# Shaping a minibinder for the phosphatase KdsC

The target is bacterial 3-deoxy-D-manno-octulosonate 8-phosphate phosphatase, KdsC.

Target sequence: MDTHDHIRLLCLDCDGVLTDGSLLISDAGEESKRFHVHDGLALKAWQASGRGVAVITARTSPALQRRMEELGITELHQGATDKRAVFDEILKRNRIEASSVAYMGDDLGDIPVLSCCGLAMAPANACSEVRAMAHWVAERRGGEGAVRESVEMLMRQSGEWDRFVERCTSGASENG

Starting binder: GETLEELLREIERLAAEIRRLAEEFPGDKEAEDQARHAERSLRFARRLLESGQANPKRLRQIIEGLRYFIRELRARR

In silico complex, binder last:
Amino acid sequence: MDTHDHIRLLCLDCDGVLTDGSLLISDAGEESKRFHVHDGLALKAWQASGRGVAVITARTSPALQRRMEELGITELHQGATDKRAVFDEILKRNRIEASSVAYMGDDLGDIPVLSCCGLAMAPANACSEVRAMAHWVAERRGGEGAVRESVEMLMRQSGEWDRFVERCTSGASENG
Amino acid sequence: GETLEELLREIERLAAEIRRLAEEFPGDKEAEDQARHAERSLRFARRLLESGQANPKRLRQIIEGLRYFIRELRARR
């Protein structure tokens, strides 16, 4: 019996995954982030399939908060210096096993989660230690569609991606 | 190149080796996690083949990851 078939939660780091890992910090200390709209549409497709999204980041960013609200993602955990502890809390709250989670991370702080999740994923720009342990490595970089690529891969197996494309091209569109 | 079946057999062999190596460290949570991770890699590779999404590049990435775990476990001895 293969429990890896039932990914119920897509869990993501922010910097280096949803973004390219660049920090844009003004002299006033305000932080900006650059997100990719292809990821946004993919995350909407994923959520429309009845599955969850969670984001865990060591940083705190009002820009990330606004982007997640725009995408309808409420499971957002900022200021998480121990990502494994936050991940374990997410599992408990959602009443799911680690084997039902696909996690994408790019750097050393993600390794404790990547080690135990059901599907360890990395964008192309991930550090060598993360790339070596990932089950799946995207061809695209973080902030350049890596998350979109992972959603397409996950949803193609069930035909759900093709159905989403059909809905988008039949005159009822969704925005990312 | 290698056929998808040849690459899958290598993944199976490497996962079995990781399980054997991890048994040398009973009660070690990190070693147990590495063995479970390897089993998940094998299951994912099988699903890629079953769904028609497998290609040699993806299976070789899995193989490289499993070889990395073997090196880590051997270094623990």

Nothing here is measured in a lab: both structures and outcomes are computed predictions.

## 1. D33N/E64R

The model suggests that D33N/E64R leaves affinity lower than in the starting design. Originally, binder D33 grazes target R84 and S115, and binder E64 grazes target A132. Removing an acid near an arginine may hurt, but the variant cannot be placed reliably, and neither replacement is tested alone.

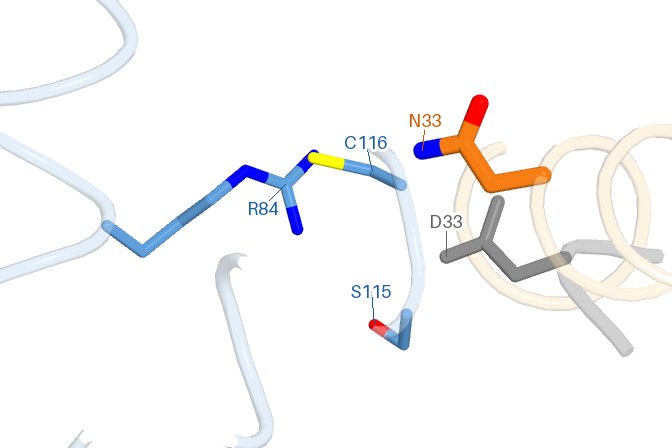
Binder D33N near target R84, S115 and C116, with the old side chain gray, the new one orange and target residues blue. Each close-up shows one of several predicted models, with close polar atoms joined by dashes; the text follows the consensus of the predictions, so the two can differ.

## 2. D33H/Q61M

The predicted effect of D33H/Q61M on affinity is detrimental. The acid near target R84 is again removed, while methionine replaces a glutamine that brushes target V137. The shared loss of charge is suggestive, although no trustworthy structure supports it.

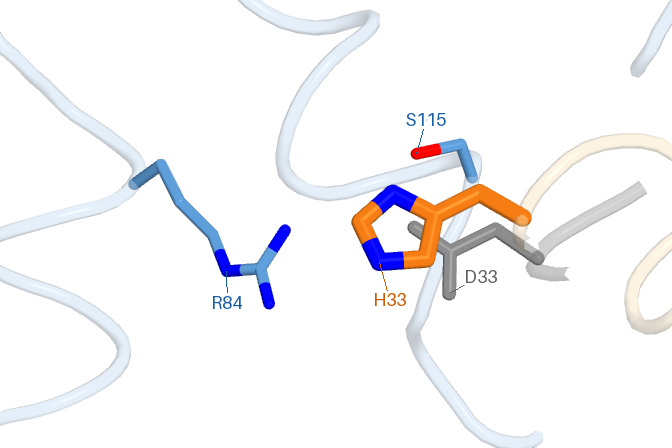
Binder D33H beside target R84 and S115.

## 3. K57T

K57T is worth a look, because it leaves predicted binding about where it was. Binder K57 forms a salt bridge with target E139, which threonine cannot reproduce. That pairing seems dispensable, though the variant's placement is uncertain. The starting design remains the current lead.

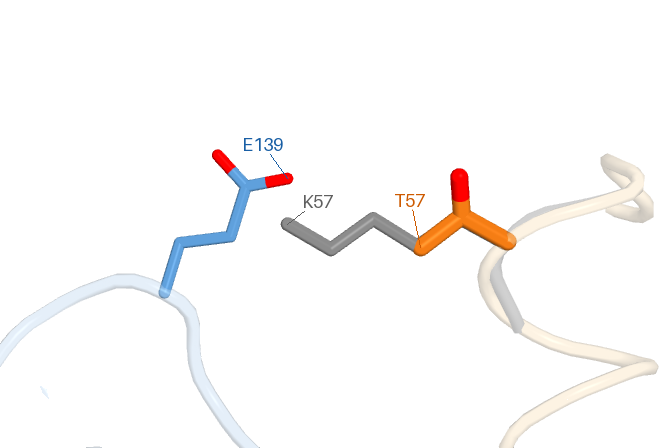
Binder K57T near target E139, overlaid on the earlier pose.

## 4. S41D/R58V/Y68M

Against the target, S41D/R58V/Y68M is predicted to perform worse than the current lead. Binder S41 skims target H135, and binder Y68 rests on target A132. Binder R58 does more: it lies against target W136, hydrogen-bonds to the V137 backbone and pairs with E149. Short, uncharged valine cannot do all this, a plausible but unisolated cause in a variant with no dependable pose.

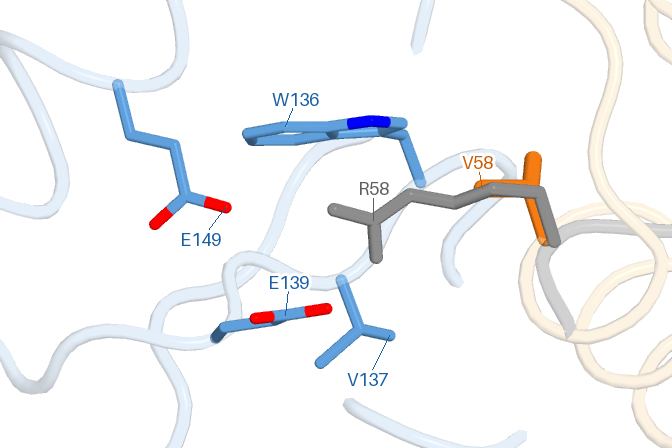
Binder R58V overlaid on the earlier pose, with target W136, V137, E139 and E149.

## 5. S41K/F44L

The model suggests that S41K/F44L lowers affinity. Binder F44 sits against target L119, H135 and W136. Leucine may cover this ring-rich patch less well, or lysine may fit poorly beside target H135. The new contacts are too uncertain to decide.

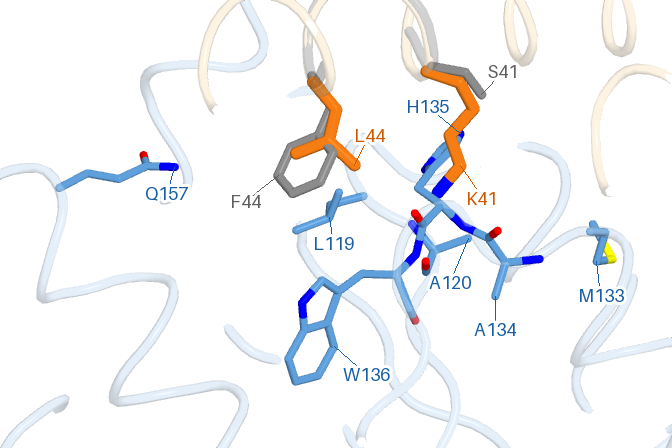
Binder S41K/F44L overlaid on the earlier pose, near target L119, H135 and W136.

## 6. R58M/Q61Y/G65V

The expected effect of R58M/Q61Y/G65V on affinity is unfavorable. Methionine cannot keep the polar links of binder R58, while larger residues replace binder Q61 and G65, which lightly touch target V137 and A132, respectively. Losing the arginine is again a suspect, but no reliable arrangement emerges.

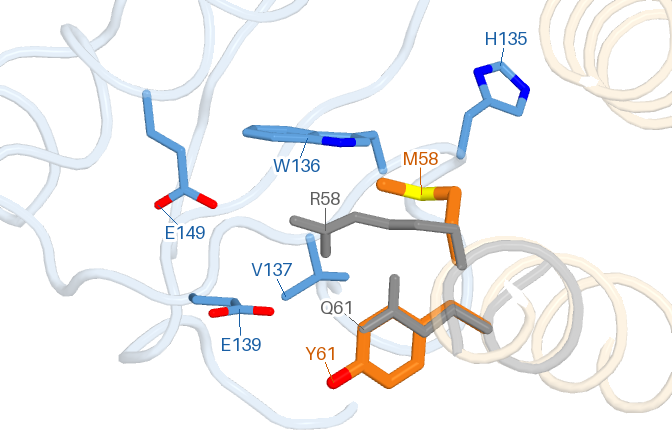
Binder R58M/Q61Y overlaid on the earlier pose, near target W136, V137 and E149.

## 7. G65I

G65I merits a look, because it greatly improves predicted binding. Glycine, in the binder's third helix, scarcely reaches target A132, whereas isoleucine nestles against target M133, A134 and H135. It probably fills vacant space with nonpolar surface and may steady the helix. Binder Q53 also gains contact with target M153 and R156. This variant becomes the current lead.

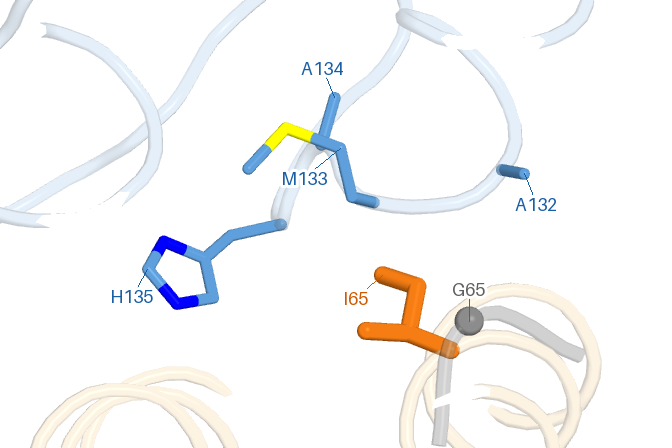
Binder G65I with target A132, M133, A134 and H135.

## 8. R43A/Y68N

Against the target, R43A/Y68N is predicted to perform far better than the current lead. Binder R43 gives up a salt bridge with target D5, leaving an alanine that grazes target H4. Binder position 68 only brushes target A132 before and after, and binder I65 loses contact with target H135. These contacts do not explain the gain. Both replacements carry forward.

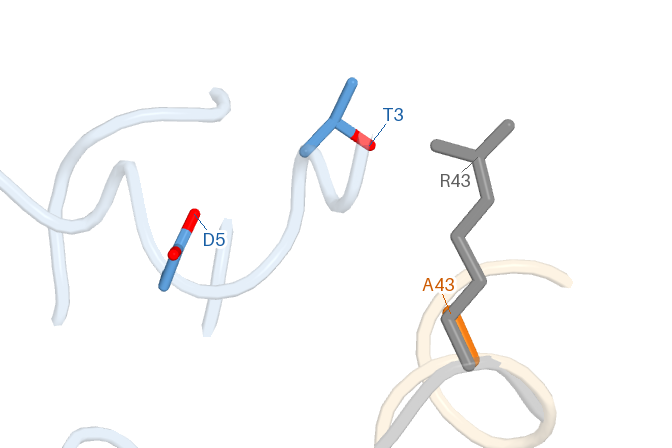
Binder R43A near target T3 and D5.

## 9. D33T

The model suggests that D33T leaves affinity far lower than before. Binder D33 only skims target S115, yet the threonine variant has no reliable pose. Direct contacts explain little; longer-range attraction to target R84 may be what is lost, consistent with the asparagine and histidine variants.

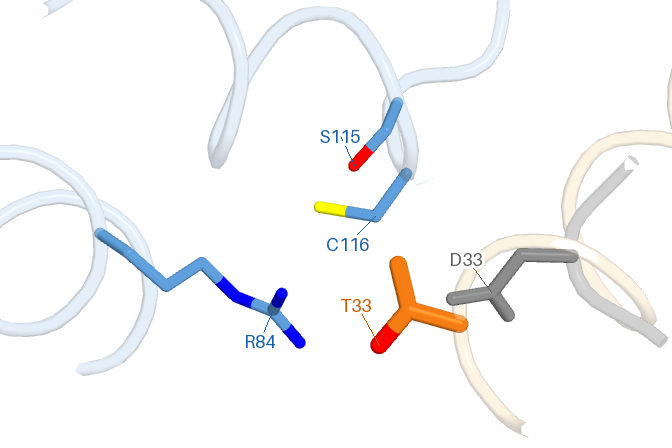
Binder D33T with target R84, S115 and C116.

## 10. R40T/F44N/R58F

The computed effect of R40T/F44N/R58F on affinity is severely detrimental. In the current lead, binder R40 hydrogen-bonds to the backbone of target C116 and C117, while binder F44 and R58 both touch target W136. The variant binds differently in the model: its T40 meets target N94, its N44 target T74 and E75, and its F58 a patch around target I73. These contacts apparently cannot compensate for the original anchors.

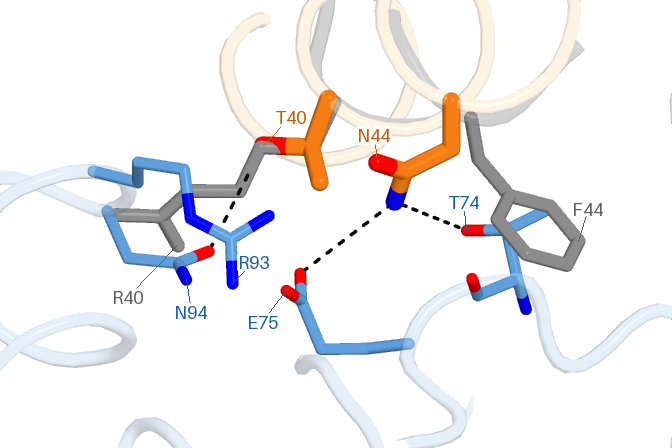
Binder F44N/R40T near target T74, E75, R93 and N94, with the old binder overlaid on the new pose.

## 11. I62L

I62L is worth a look, because it improves modelled binding. Binder I62 hardly reaches target H135, while leucine settles against it. Moving the branch point outward likely brings the same nonpolar bulk closer to the ring. I62L joins the current lead.

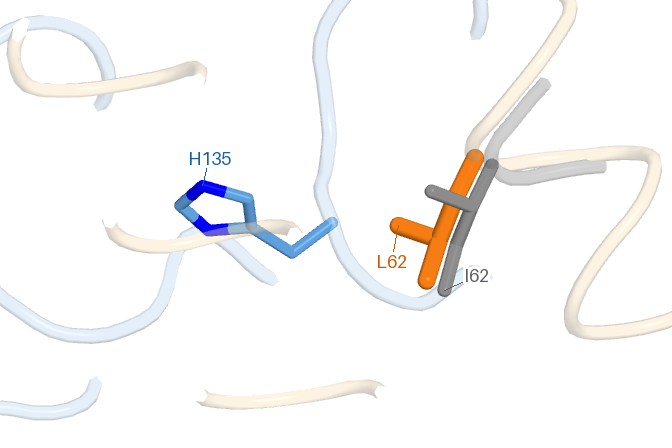
Binder I62L beside target H135.

## 12. F44W

Against the target, F44W is expected to perform far worse than the current lead. Tryptophan keeps target L119 but trades H135, W136 and M153 for L154 and Q157. Binder H37 and R40 also lose packing against target M133 and S99, respectively. The larger ring seems to fit badly and disturb its neighbors.

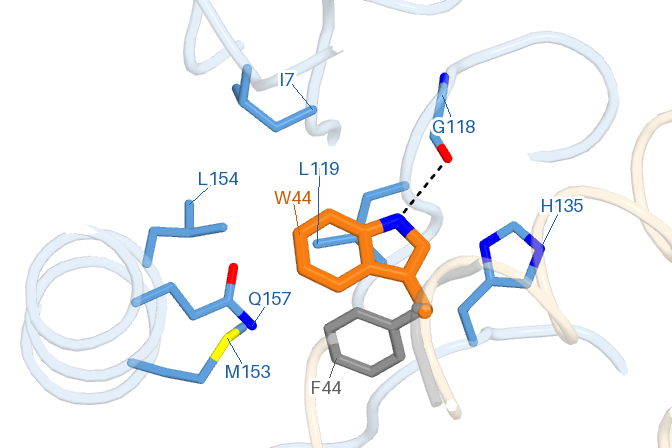
Binder F44W among target L119, H135, M153, L154 and Q157.

## 13. F44E/S51Y

The model suggests that F44E/S51Y sharply lowers affinity. Glutamate would put a charge on the largely nonpolar patch that binder F44 covers, and tyrosine adds bulk where binder S51 meets target Q157. Either could hurt, and the variant's placement is unresolved.

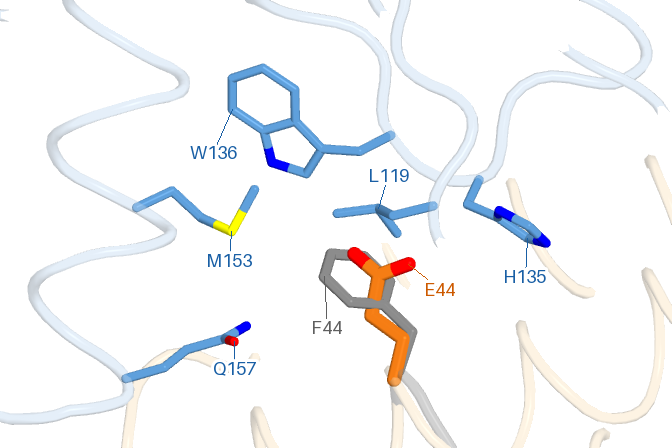
Binder F44E overlaid on the earlier pose, with target L119, H135, W136 and M153.

## 14. E12Q/D33E/E72K

The predicted effect of E12Q/D33E/E72K on affinity is beneficial. Where binder D33 only grazes target S115, the longer glutamate forms a salt bridge with target R84. Binder I65 also regains target H135. Binder positions 12 and 72 make no lasting target contact before or after. The bridge is a plausible explanation, but no variant isolates it. All three replacements carry forward.

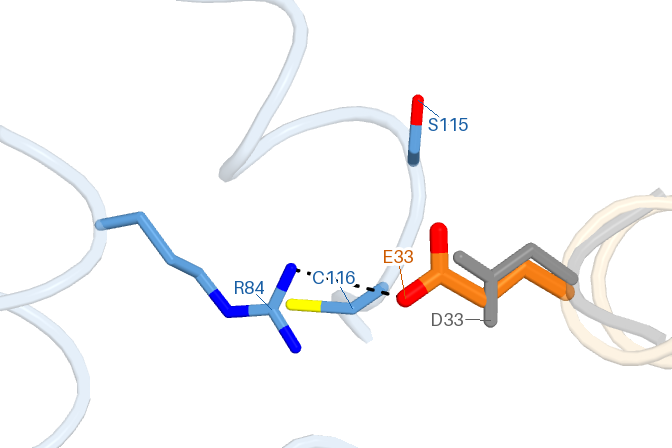
Binder D33E with target R84, S115 and C116.

## 15. F44Y

F44Y merits a look, because it greatly impairs predicted binding. Tyrosine keeps target L119, H135 and W136 and adds a hydrogen bond to W136, but loses M153. Binder R40, R47 and Q53 lose packing against target S99, Q157 and M153, respectively. Accommodating the hydroxyl probably costs more than its hydrogen bond returns.

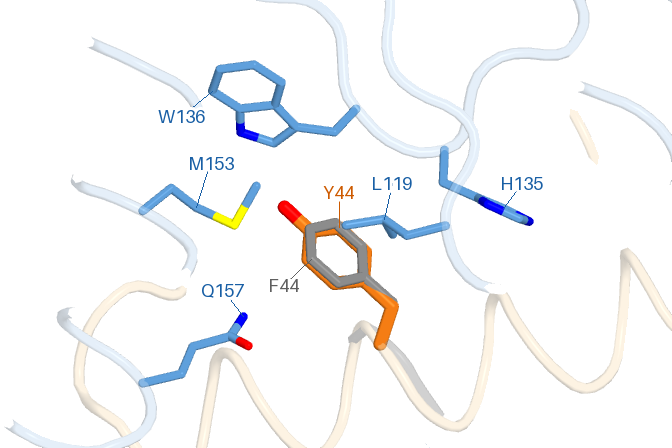
Binder F44Y among target L119, H135, W136, M153 and Q157.

## What the predictions favor

The best design overall is variant 14, carrying E12Q/D33E/R43A/I62L/G65I/Y68N/E72K. It is predicted to bind far better than the start, with a confidently modelled interface.

Final binder: GETLEELLREIQRLAAEIRRLAEEFPGDKEAEEQARHAERSLAFARRLLESGQANPKRLRQLIEILRNFIRKLRARR

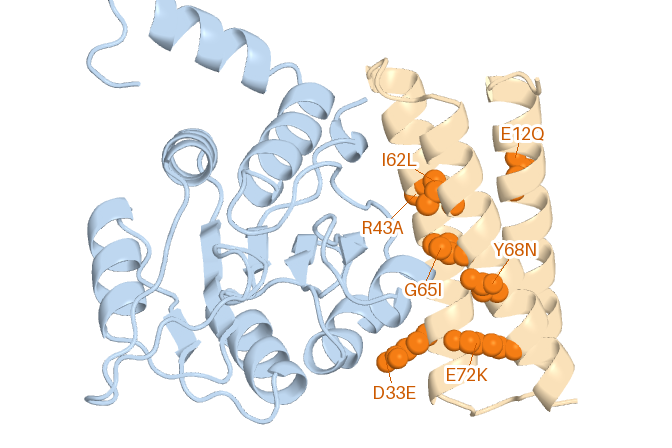
The final complex, with the target pale blue, the binder pale orange and side chains that differ from the start as orange spheres.

On the binder's second helix, the predictions favor phenylalanine at 44, covering target L119, H135, W136 and M153, and an acid at 33, where glutamate reaches target R84. Binder H37 and R40 supply hydrogen bonds to the target backbone, though neither is tested alone.

On the third helix, they favor aliphatic side chains: leucine at 62 against target H135, and isoleucine at 65 against target A132, M133 and H135. Binder R58 appears worth keeping for its combination of packing, hydrogen bonding and charge pairing.

The predictions argue against removing the charge at binder position 33 or making position 44 larger or more polar. Not every salt bridge needs preserving, since those of binder K57 and R43 appear expendable. What this target seems to want is a closely fitted nonpolar center around its H135 and W136, bordered by well-placed polar contacts.